# Nanobody substitutions against an S24 family peptidase

The target was an S24 family peptidase from Paraburkholderia, possibly a single domain of it.

Target sequence: MTERYLSFPMPNNDMRPRIKAGEAVIYDTQGGAEPGDDVVIELVDGGFIVRELIARTDDGFRLKSYAPSAVGALPTARVAAVYPVVARARPAFMKEIEANQGVQS

Starting nanobody binder, numbered sequentially along the chain: QVQLVESGGGLVRPGGSLRLSCAASGSTFGILTMGWYRQAPGKQRELVARITIHGTINYADSVKGRFTISRDNAKNAVYLQMNSLKPEDTAVYYCNAIRFGYGEKEYWGQGTQVTVSS

This is the structural model for those sequences.
Amino acid sequence: MTERYLSFPMPNNDMRPRIKAGEAVIYDTQGGAEPGDDVVIELVDGGFIVRELIARTDDGFRLKSYAPSAVGALPTARVAAVYPVVARARPAFMKEIEANQGVQS
Amino acid sequence: QVQLVESGGGLVRPGGSLRLSCAASGSTFGILTMGWYRQAPGKQRELVARITIHGTINYADSVKGRFTISRDNAKNAVYLQMNSLKPEDTAVYYCNAIRFGYGEKEYWGQGTQVTVSS
Repeated sequence: MTERYLSFPMPNNDMRPRIKAGEAVIYDTQGGAEPGDDVVIELVDGGFIVRELIARTDDGFRLKSYAPSAVGALPTARVAAVYPVVARARPAFMKEIEANQGVQS
Repeated sequence: QVQLVESGGGLVRPGGSLRLSCAASGSTFGILTMGWYRQAPGKQRELVARITIHGTINYADSVKGRFTISRDNAKNAVYLQMNSLKPEDTAVYYCNAIRFGYGEKEYWGQGTQVTVSS
């Protein structure tokens, strides 16, 4: 089965009201993220965070949260990958979609 | 609830090899990171290796070059190939999984004993 689109439940309310804690965050592991996208950021230490991508800079990324509203910088050296969020969904919907595609998770 | 089941531990001579396996079952949605920790008697549990669903790996310095972690995402399984084993590697090895998401949780297996002795 392809692993192009993956998901996990949103860990907190930092992106509320755009994405609420507990909602499935669906992201494209093969897509390029652009400024304005919500993004999943994989950190080199194995962590993940969800933010809006404001800009790529020479030495990192400018990222925005919404609750609280804040823009910060994240150095390139801390980032393993940046993936665009393509959708949010109820967790139950994700289970239904995966079952209909013959994929179990 | 996530259940983690380890296997592959045992007794081995110094310089030998073992391969640990761990499979996650149950509600595995949001499990993006899996790994192995170990605890020797009288010591704190320490990270050995972890791997994300995307293949990003971190090793403890003491095992770099000797241990290899790998992951089968379709099975939610993680493996630890342990080569060039030393007496200092003697410990109970625990599988670990992290559910990212609301109410983020760590899950632990029951542990498997690895003993490196002459």

All structures and effects described here are computed predictions, unconfirmed by experiment.

## 1. F100W+G101F

In the binder's CDR3, F100 rested against target F48, and G101 grazed target P9, M10 and P11. Enlarging both was predicted to be deleterious, so the starting design remained the incumbent. The candidate could not be placed reliably, perhaps because two adjacent bulky rings crowded the loop.

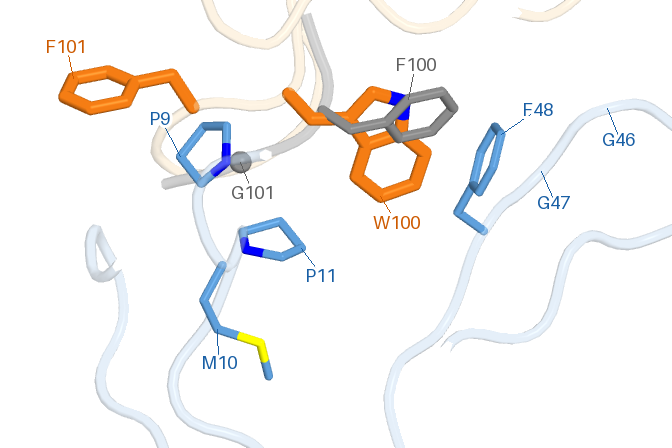
F100W+G101F near target P9, P11 and F48, with old side chains gray, new ones orange and target residues blue. Here and below, any dashes link polar atoms that lie close in one sampled model; some don't hold up in repeat predictions, and the text doesn't count them.

## 2. T28A+F29I+H54I

In CDR1, T28 had no consistent contact, while F29 lay against target S7, F8 and P9. H54 in CDR2 hydrogen-bonded to target Y27 and touched T29, E42, F48 and Y83. The candidate was predicted to be deleterious and was dropped. Its pose was uncertain, though removing rings from two contact sites may have cost packing.

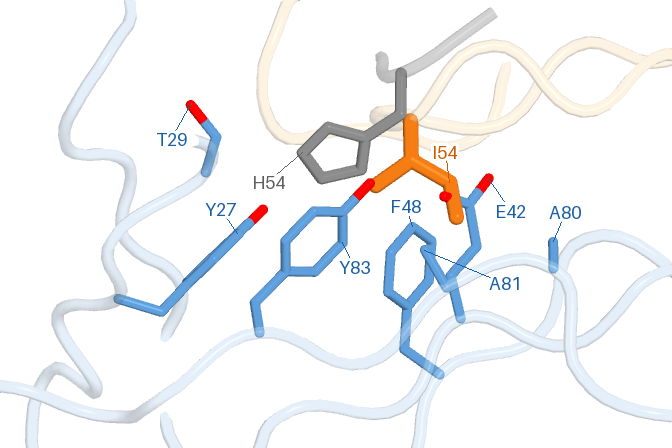
H54I overlaid on the earlier pose, near target Y27, E42, F48 and Y83.

## 3. I53F+H54M

Binder I53 contacted target L6, next to H54 and its hydrogen bond to target Y27. This pair was also predicted to be deleterious. No dependable pose emerged to show whether the added ring or the lost histidine mattered more.

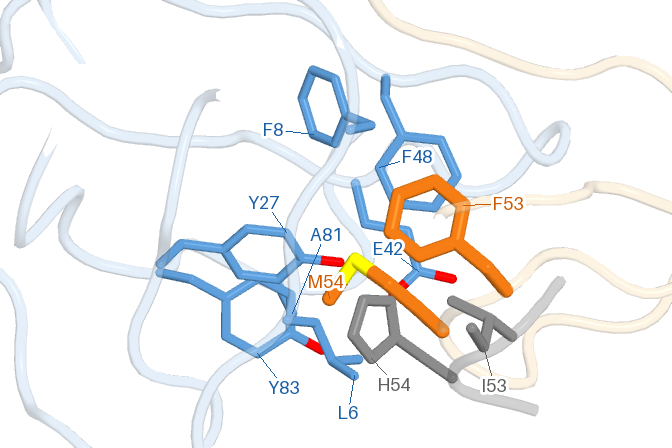
I53F+H54M overlaid on the earlier pose, near target L6, Y27 and F48.

## 4. F29W+H54V+F100I

This candidate replaced one ring in each CDR: F29 on target S7 to P9, H54 at target Y27, and F100 on target F48. The combination was predicted to be beneficial and became the incumbent.

W29 hydrogen-bonded to target S7 and covered F8, P9, A24 and M94. V54 lost the bond to target Y27 but still touched Y83, and its backbone bonded to target T2. I100 moved onto target F8 and P11, and binder G103 gained a backbone bond to P11. Binder T56 and N58 lost their contacts in the target's V44–D45 loop. Tryptophan's broad face and donor NH plausibly suited this largely nonpolar patch, although no substitution could be credited alone.

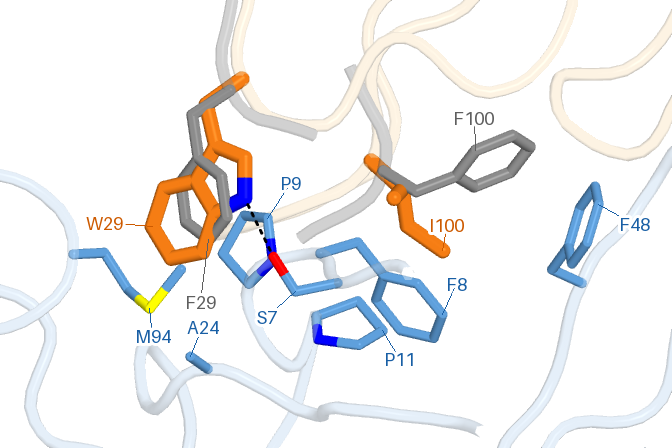
F29W and F100I among target S7, F8, P9, P11, A24 and M94.

## 5. G101L+Y102F

Both CDR3 residues skimmed the target around M10 and P11, with Y102 also near target A21. Making them more hydrophobic was predicted to be strongly deleterious. The pose became unreliable, and one possibility is that the loop needed glycine's flexibility at 101.

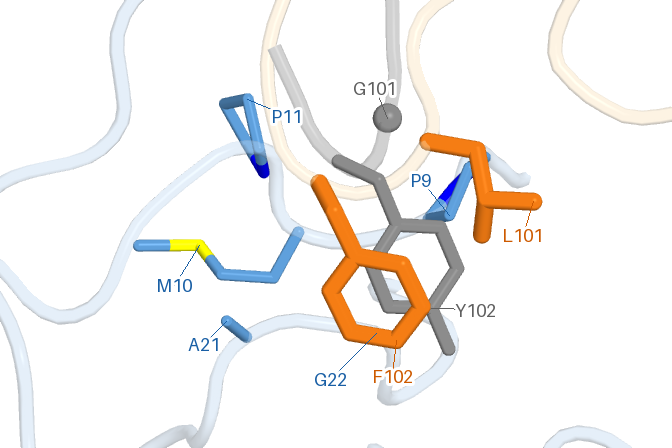
G101L+Y102F beside target M10, P11 and A21.

## 6. R50L+G55S+Y102F

Binder R50 hydrogen-bonded to the backbone of target D45, while G55 lightly touched target T2 and Y102 brushed target M10, P11 and A21. The predicted effect was deleterious. L50 only grazed D45, and neither S55 nor F102 held a contact. Leucine's side chain cannot donate a hydrogen bond, which may explain part of the loss.

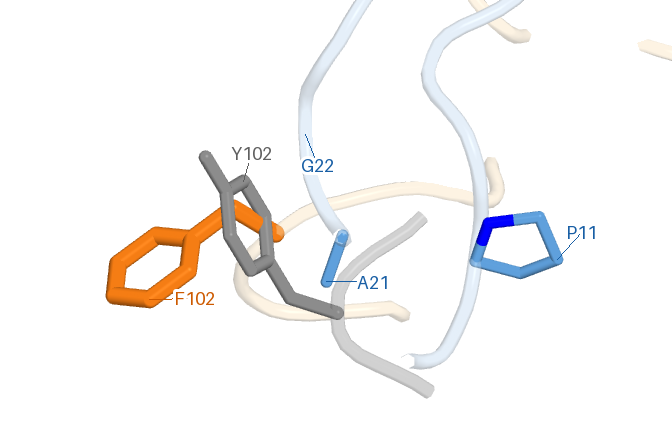
Y102F near target P11, A21 and G22.

## 7. G30Y+G101F

Binder G30 sat at the edge of target F8 and P9, and G101 beside target P9 to P11. Aromatic rings at both sites were predicted to be strongly deleterious. The complex was too uncertain to read, but the loops may have lacked room for them.

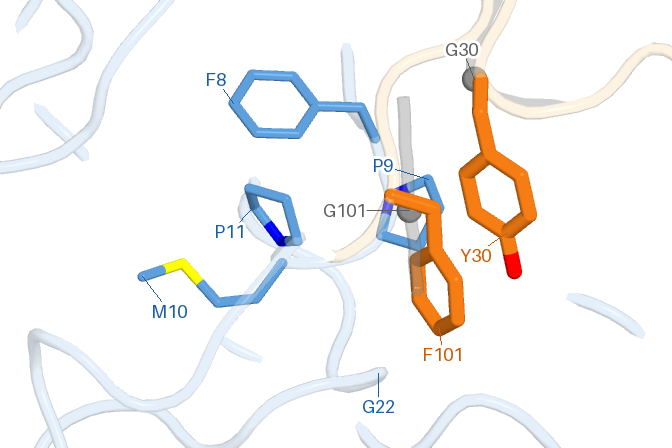
G30Y+G101F overlaid on the earlier pose, along target F8 to P11.

## 8. L32G+I53V+I100N

All three binder residues made nonpolar contacts: L32 with target F8 and F48, I53 with target L6, and I100 with target F8 and P11. The candidate was predicted to be strongly deleterious. It had no trustworthy pose, and stripping hydrophobic surface from around target F8 was a likely contributor.

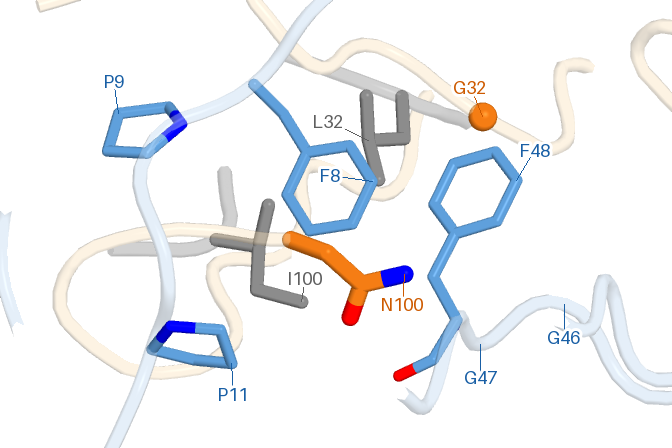
L32G and I100N near target F8, P11 and F48.

## 9. W29S+G103D

Binder W29 spanned the target from S7 to M94, and the backbone of G103 bonded to target P11. Replacing both was predicted to be strongly deleterious. No reliable placement was found. Serine could hardly cover the tryptophan's patch, and aspartate may have disturbed CDR3.

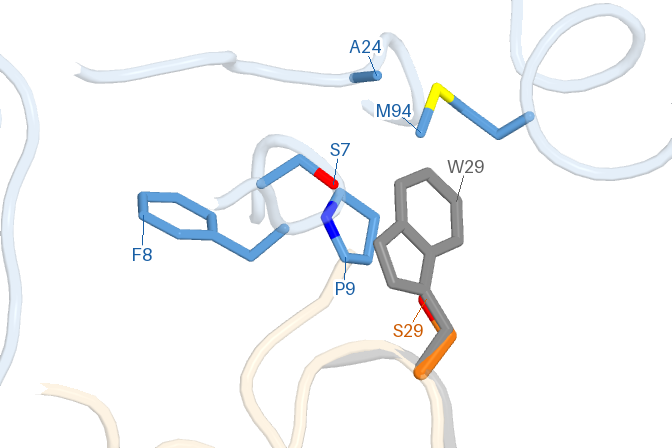
W29S overlaid on the earlier pose, near target S7, F8, P9, A24 and M94.

## 10. L32E+R50Y+Y102R

Binder L32 lay against target F8 and F48, R50 bonded to the backbone of target D45, and Y102 hovered near target P11. Together these substitutions were predicted to be strongly deleterious. The pose was unresolved, though a carboxylate between two phenylalanines would probably be costly to bury.

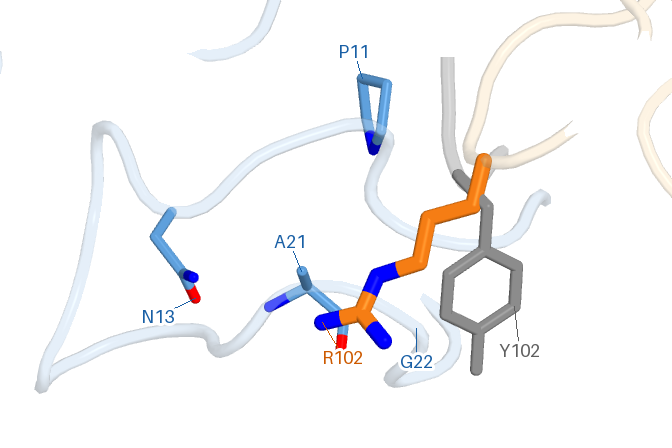
Y102R overlaid on the earlier pose, near target P11, N13 and A21.

## 11. Y102A+G103A

Binder Y102 made only glancing contacts, while G103 supplied the backbone bond to target P11. The double alanine was predicted to be strongly deleterious, leaving candidate 4 as the incumbent. With no dependable pose, the contacts offered no explanation, although CDR3 may have changed shape.

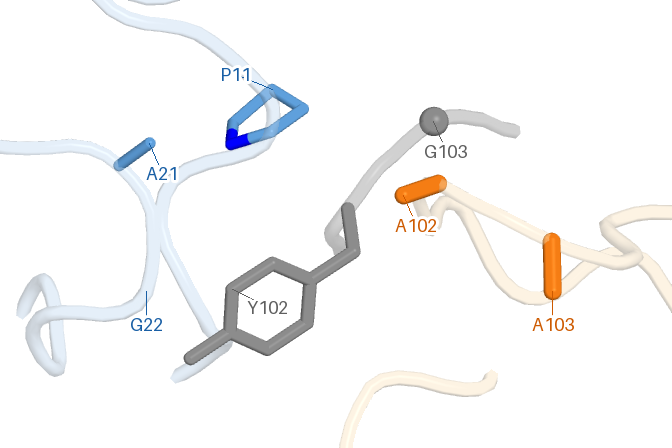
Y102A+G103A overlaid on the earlier pose, near target P11, A21 and G22.

## 12. L32M+I53Q

Binder L32 touched target F8 and F48, and I53 touched target L6. This pair was predicted to be strongly beneficial and became the new incumbent.

M32 kept both aromatic contacts. Q53 stayed against target L6 and added hydrogen bonds to the S7 backbone and to Y27. Binder V54 gained target Y27 and F48, and W29 reached target P91, while the bonds from binder R50 and G103 disappeared. Glutamine probably suited a site offering both nonpolar surface and polar partners, but flexible methionine may also have improved the fit.

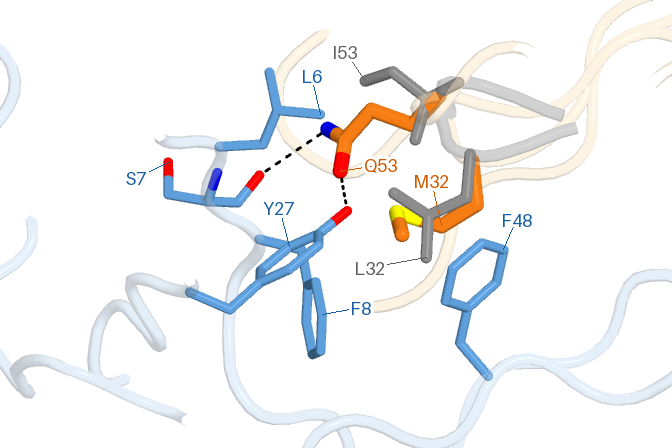
L32M+I53Q among target L6, S7, F8, Y27 and F48.

## 13. T56V+G101A

Binder T56 hydrogen-bonded to target E42, and G101 skimmed target P9 to P11. These small changes were predicted to be strongly deleterious. V56 only grazed E42, and A101 only P9. Binder V54 traded target F48 for T29, and G103 regained its bond to target P11. Valine resembles threonine in shape but lacks the hydroxyl, so leaving the carboxylate without this partner was a likely cost, confounded by the glycine change.

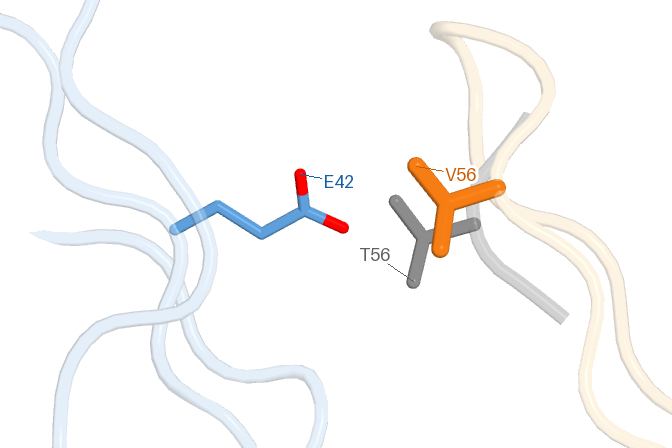
T56V beside target E42.

## 14. T33I+I100V+G103L

In the incumbent, T33 brushed target G46, I100 contacted target F8 and P11, and G103 lay just beside P11. The candidate was predicted to be deleterious. I33 settled against G46, V100 exchanged P11 for P9, and L103 had no lasting contact. Binder V54 formed a backbone bond to target T2. The gains may not have offset CDR3's weaker hold on target P11.

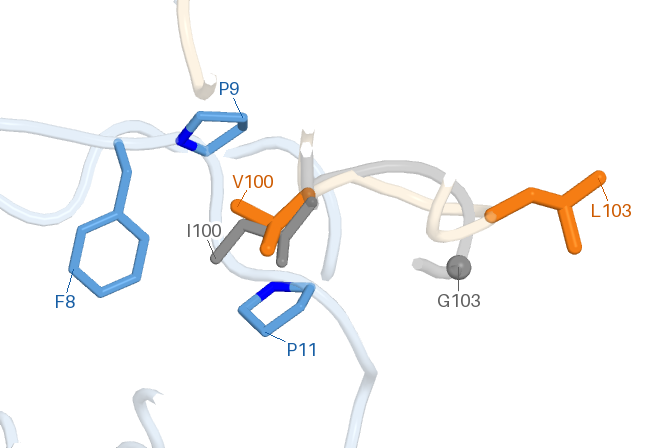
I100V and G103L near target F8, P9 and P11.

## 15. I98R+R99L

Neither of these CDR3 residues touched the target consistently. The pair was predicted to be beneficial and was carried forward as the incumbent.

R98 formed a salt bridge with target D45 and hydrogen-bonded to its backbone, while L99 made no regular contact. Binder R50 now lay against D45 and bonded to the backbones of target V44 and D45. Net charge was unchanged, suggesting that placing arginine within reach of the acidic loop helped, though an indirect effect of R99L remained possible.

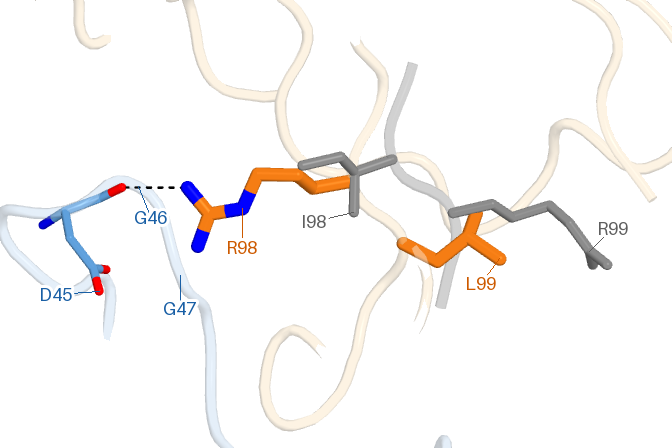
I98R+R99L near target D45, G46 and G47.

## 16. G30K+G55F

Binder G30 bordered target F8 and P9, and G55 bordered target T2. Large side chains here were predicted to be strongly deleterious. The candidate could not be positioned with confidence, possibly because these loops relied on glycine's small size or backbone freedom.

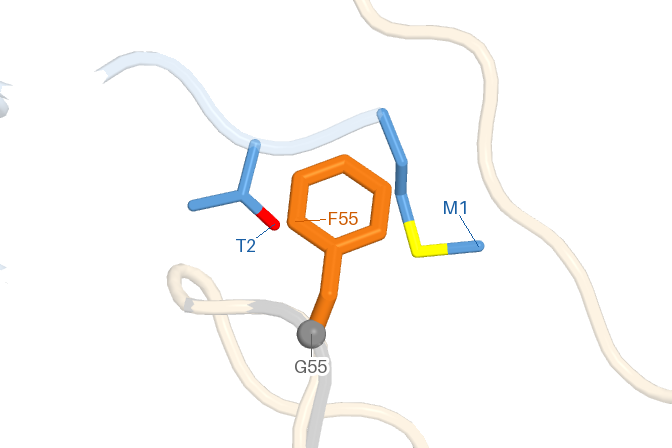
G55F overlaid on the earlier pose, near target M1 and T2.

## 17. W29T+G101N

Binder W29 still bonded to target S7 and covered F8, P9, A24 and M94, while G101 lightly touched target P11 and F48. The prediction for this candidate was deleterious. T29 retained only P9, and N101 rested on P11. As with serine earlier, a small side chain at 29 probably left too much of the patch uncovered.

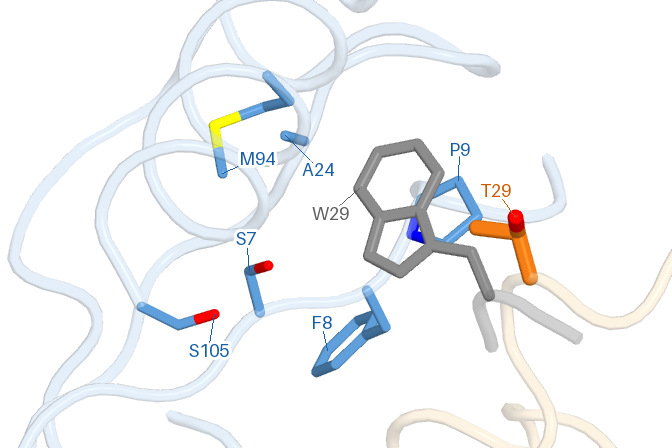
W29T near target S7, F8, P9, A24 and M94.

## 18. Q53E+G55A

Binder Q53 touched target L6 and bonded to S7 and Y27, and G55 lay near target T2. The pair was predicted to be strongly deleterious. The pose shifted, neither new residue held a contact, and binder V54 lost its bond to target T2. Glutamate lacks the amide donor that a backbone carbonyl needs and may have been repelled by target E42, though alanine could also have strained the turn.

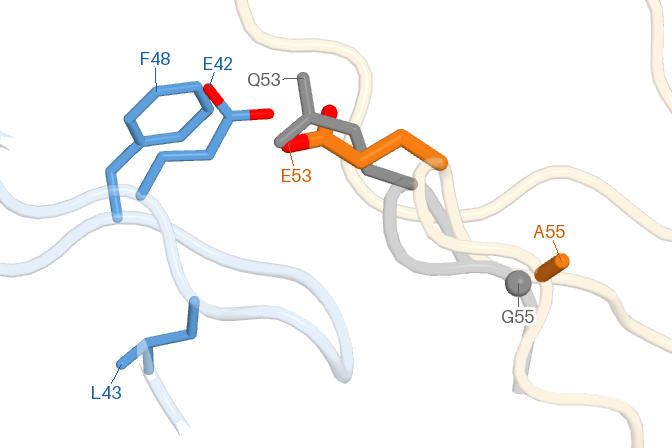
Q53E+G55A near target E42, L43 and F48, with the old binder overlaid on the new pose.

## The final design

The best design was candidate 15, carrying F29W+L32M+I53Q+H54V+I98R+R99L+F100I. Together these were predicted to be strongly beneficial relative to the start, and the interface was modelled with confidence.

Final sequence: QVQLVESGGGLVRPGGSLRLSCAASGSTWGIMTMGWYRQAPGKQRELVARITQVGTINYADSVKGRFTISRDNAKNAVYLQMNSLKPEDTAVYYCNARLIGYGEKEYWGQGTQVTVSS

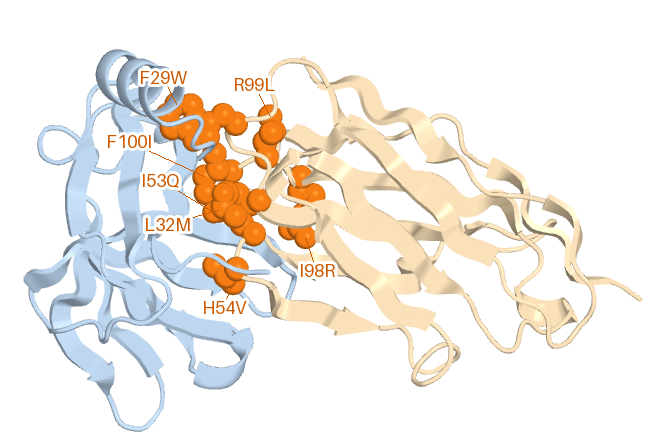
The final complex, with the target pale blue, the binder pale orange and side chains differing from the start as orange spheres.

## What the predictions favored

The predictions favored hydrophobic coverage of the target's strands. That meant a large aromatic at binder 29 over target F8, P9, A24 and M94, methionine at 32 and isoleucine at 100 against target F8 and F48, and compact valine at 54 against target Y27, T29, F48 and Y83.

Around this core they favored matched polar groups: a neutral amide at binder 53 for target S7 and Y27, hydroxyls at 52 and 56 for target E42, threonine at 33 for the target G46 backbone, and arginines at 50 and 98 for the target's V44–D45 loop.

They disfavored small residues at binder 29, glycine or acid at 32, acid at 53 and loss of the hydroxyl at 56. Every candidate that replaced binder G30, G55, G101, G103 or Y102, which finally lay against target I49, was predicted to be deleterious. Because substitutions were always combined, these preferences remain inferences about individual positions.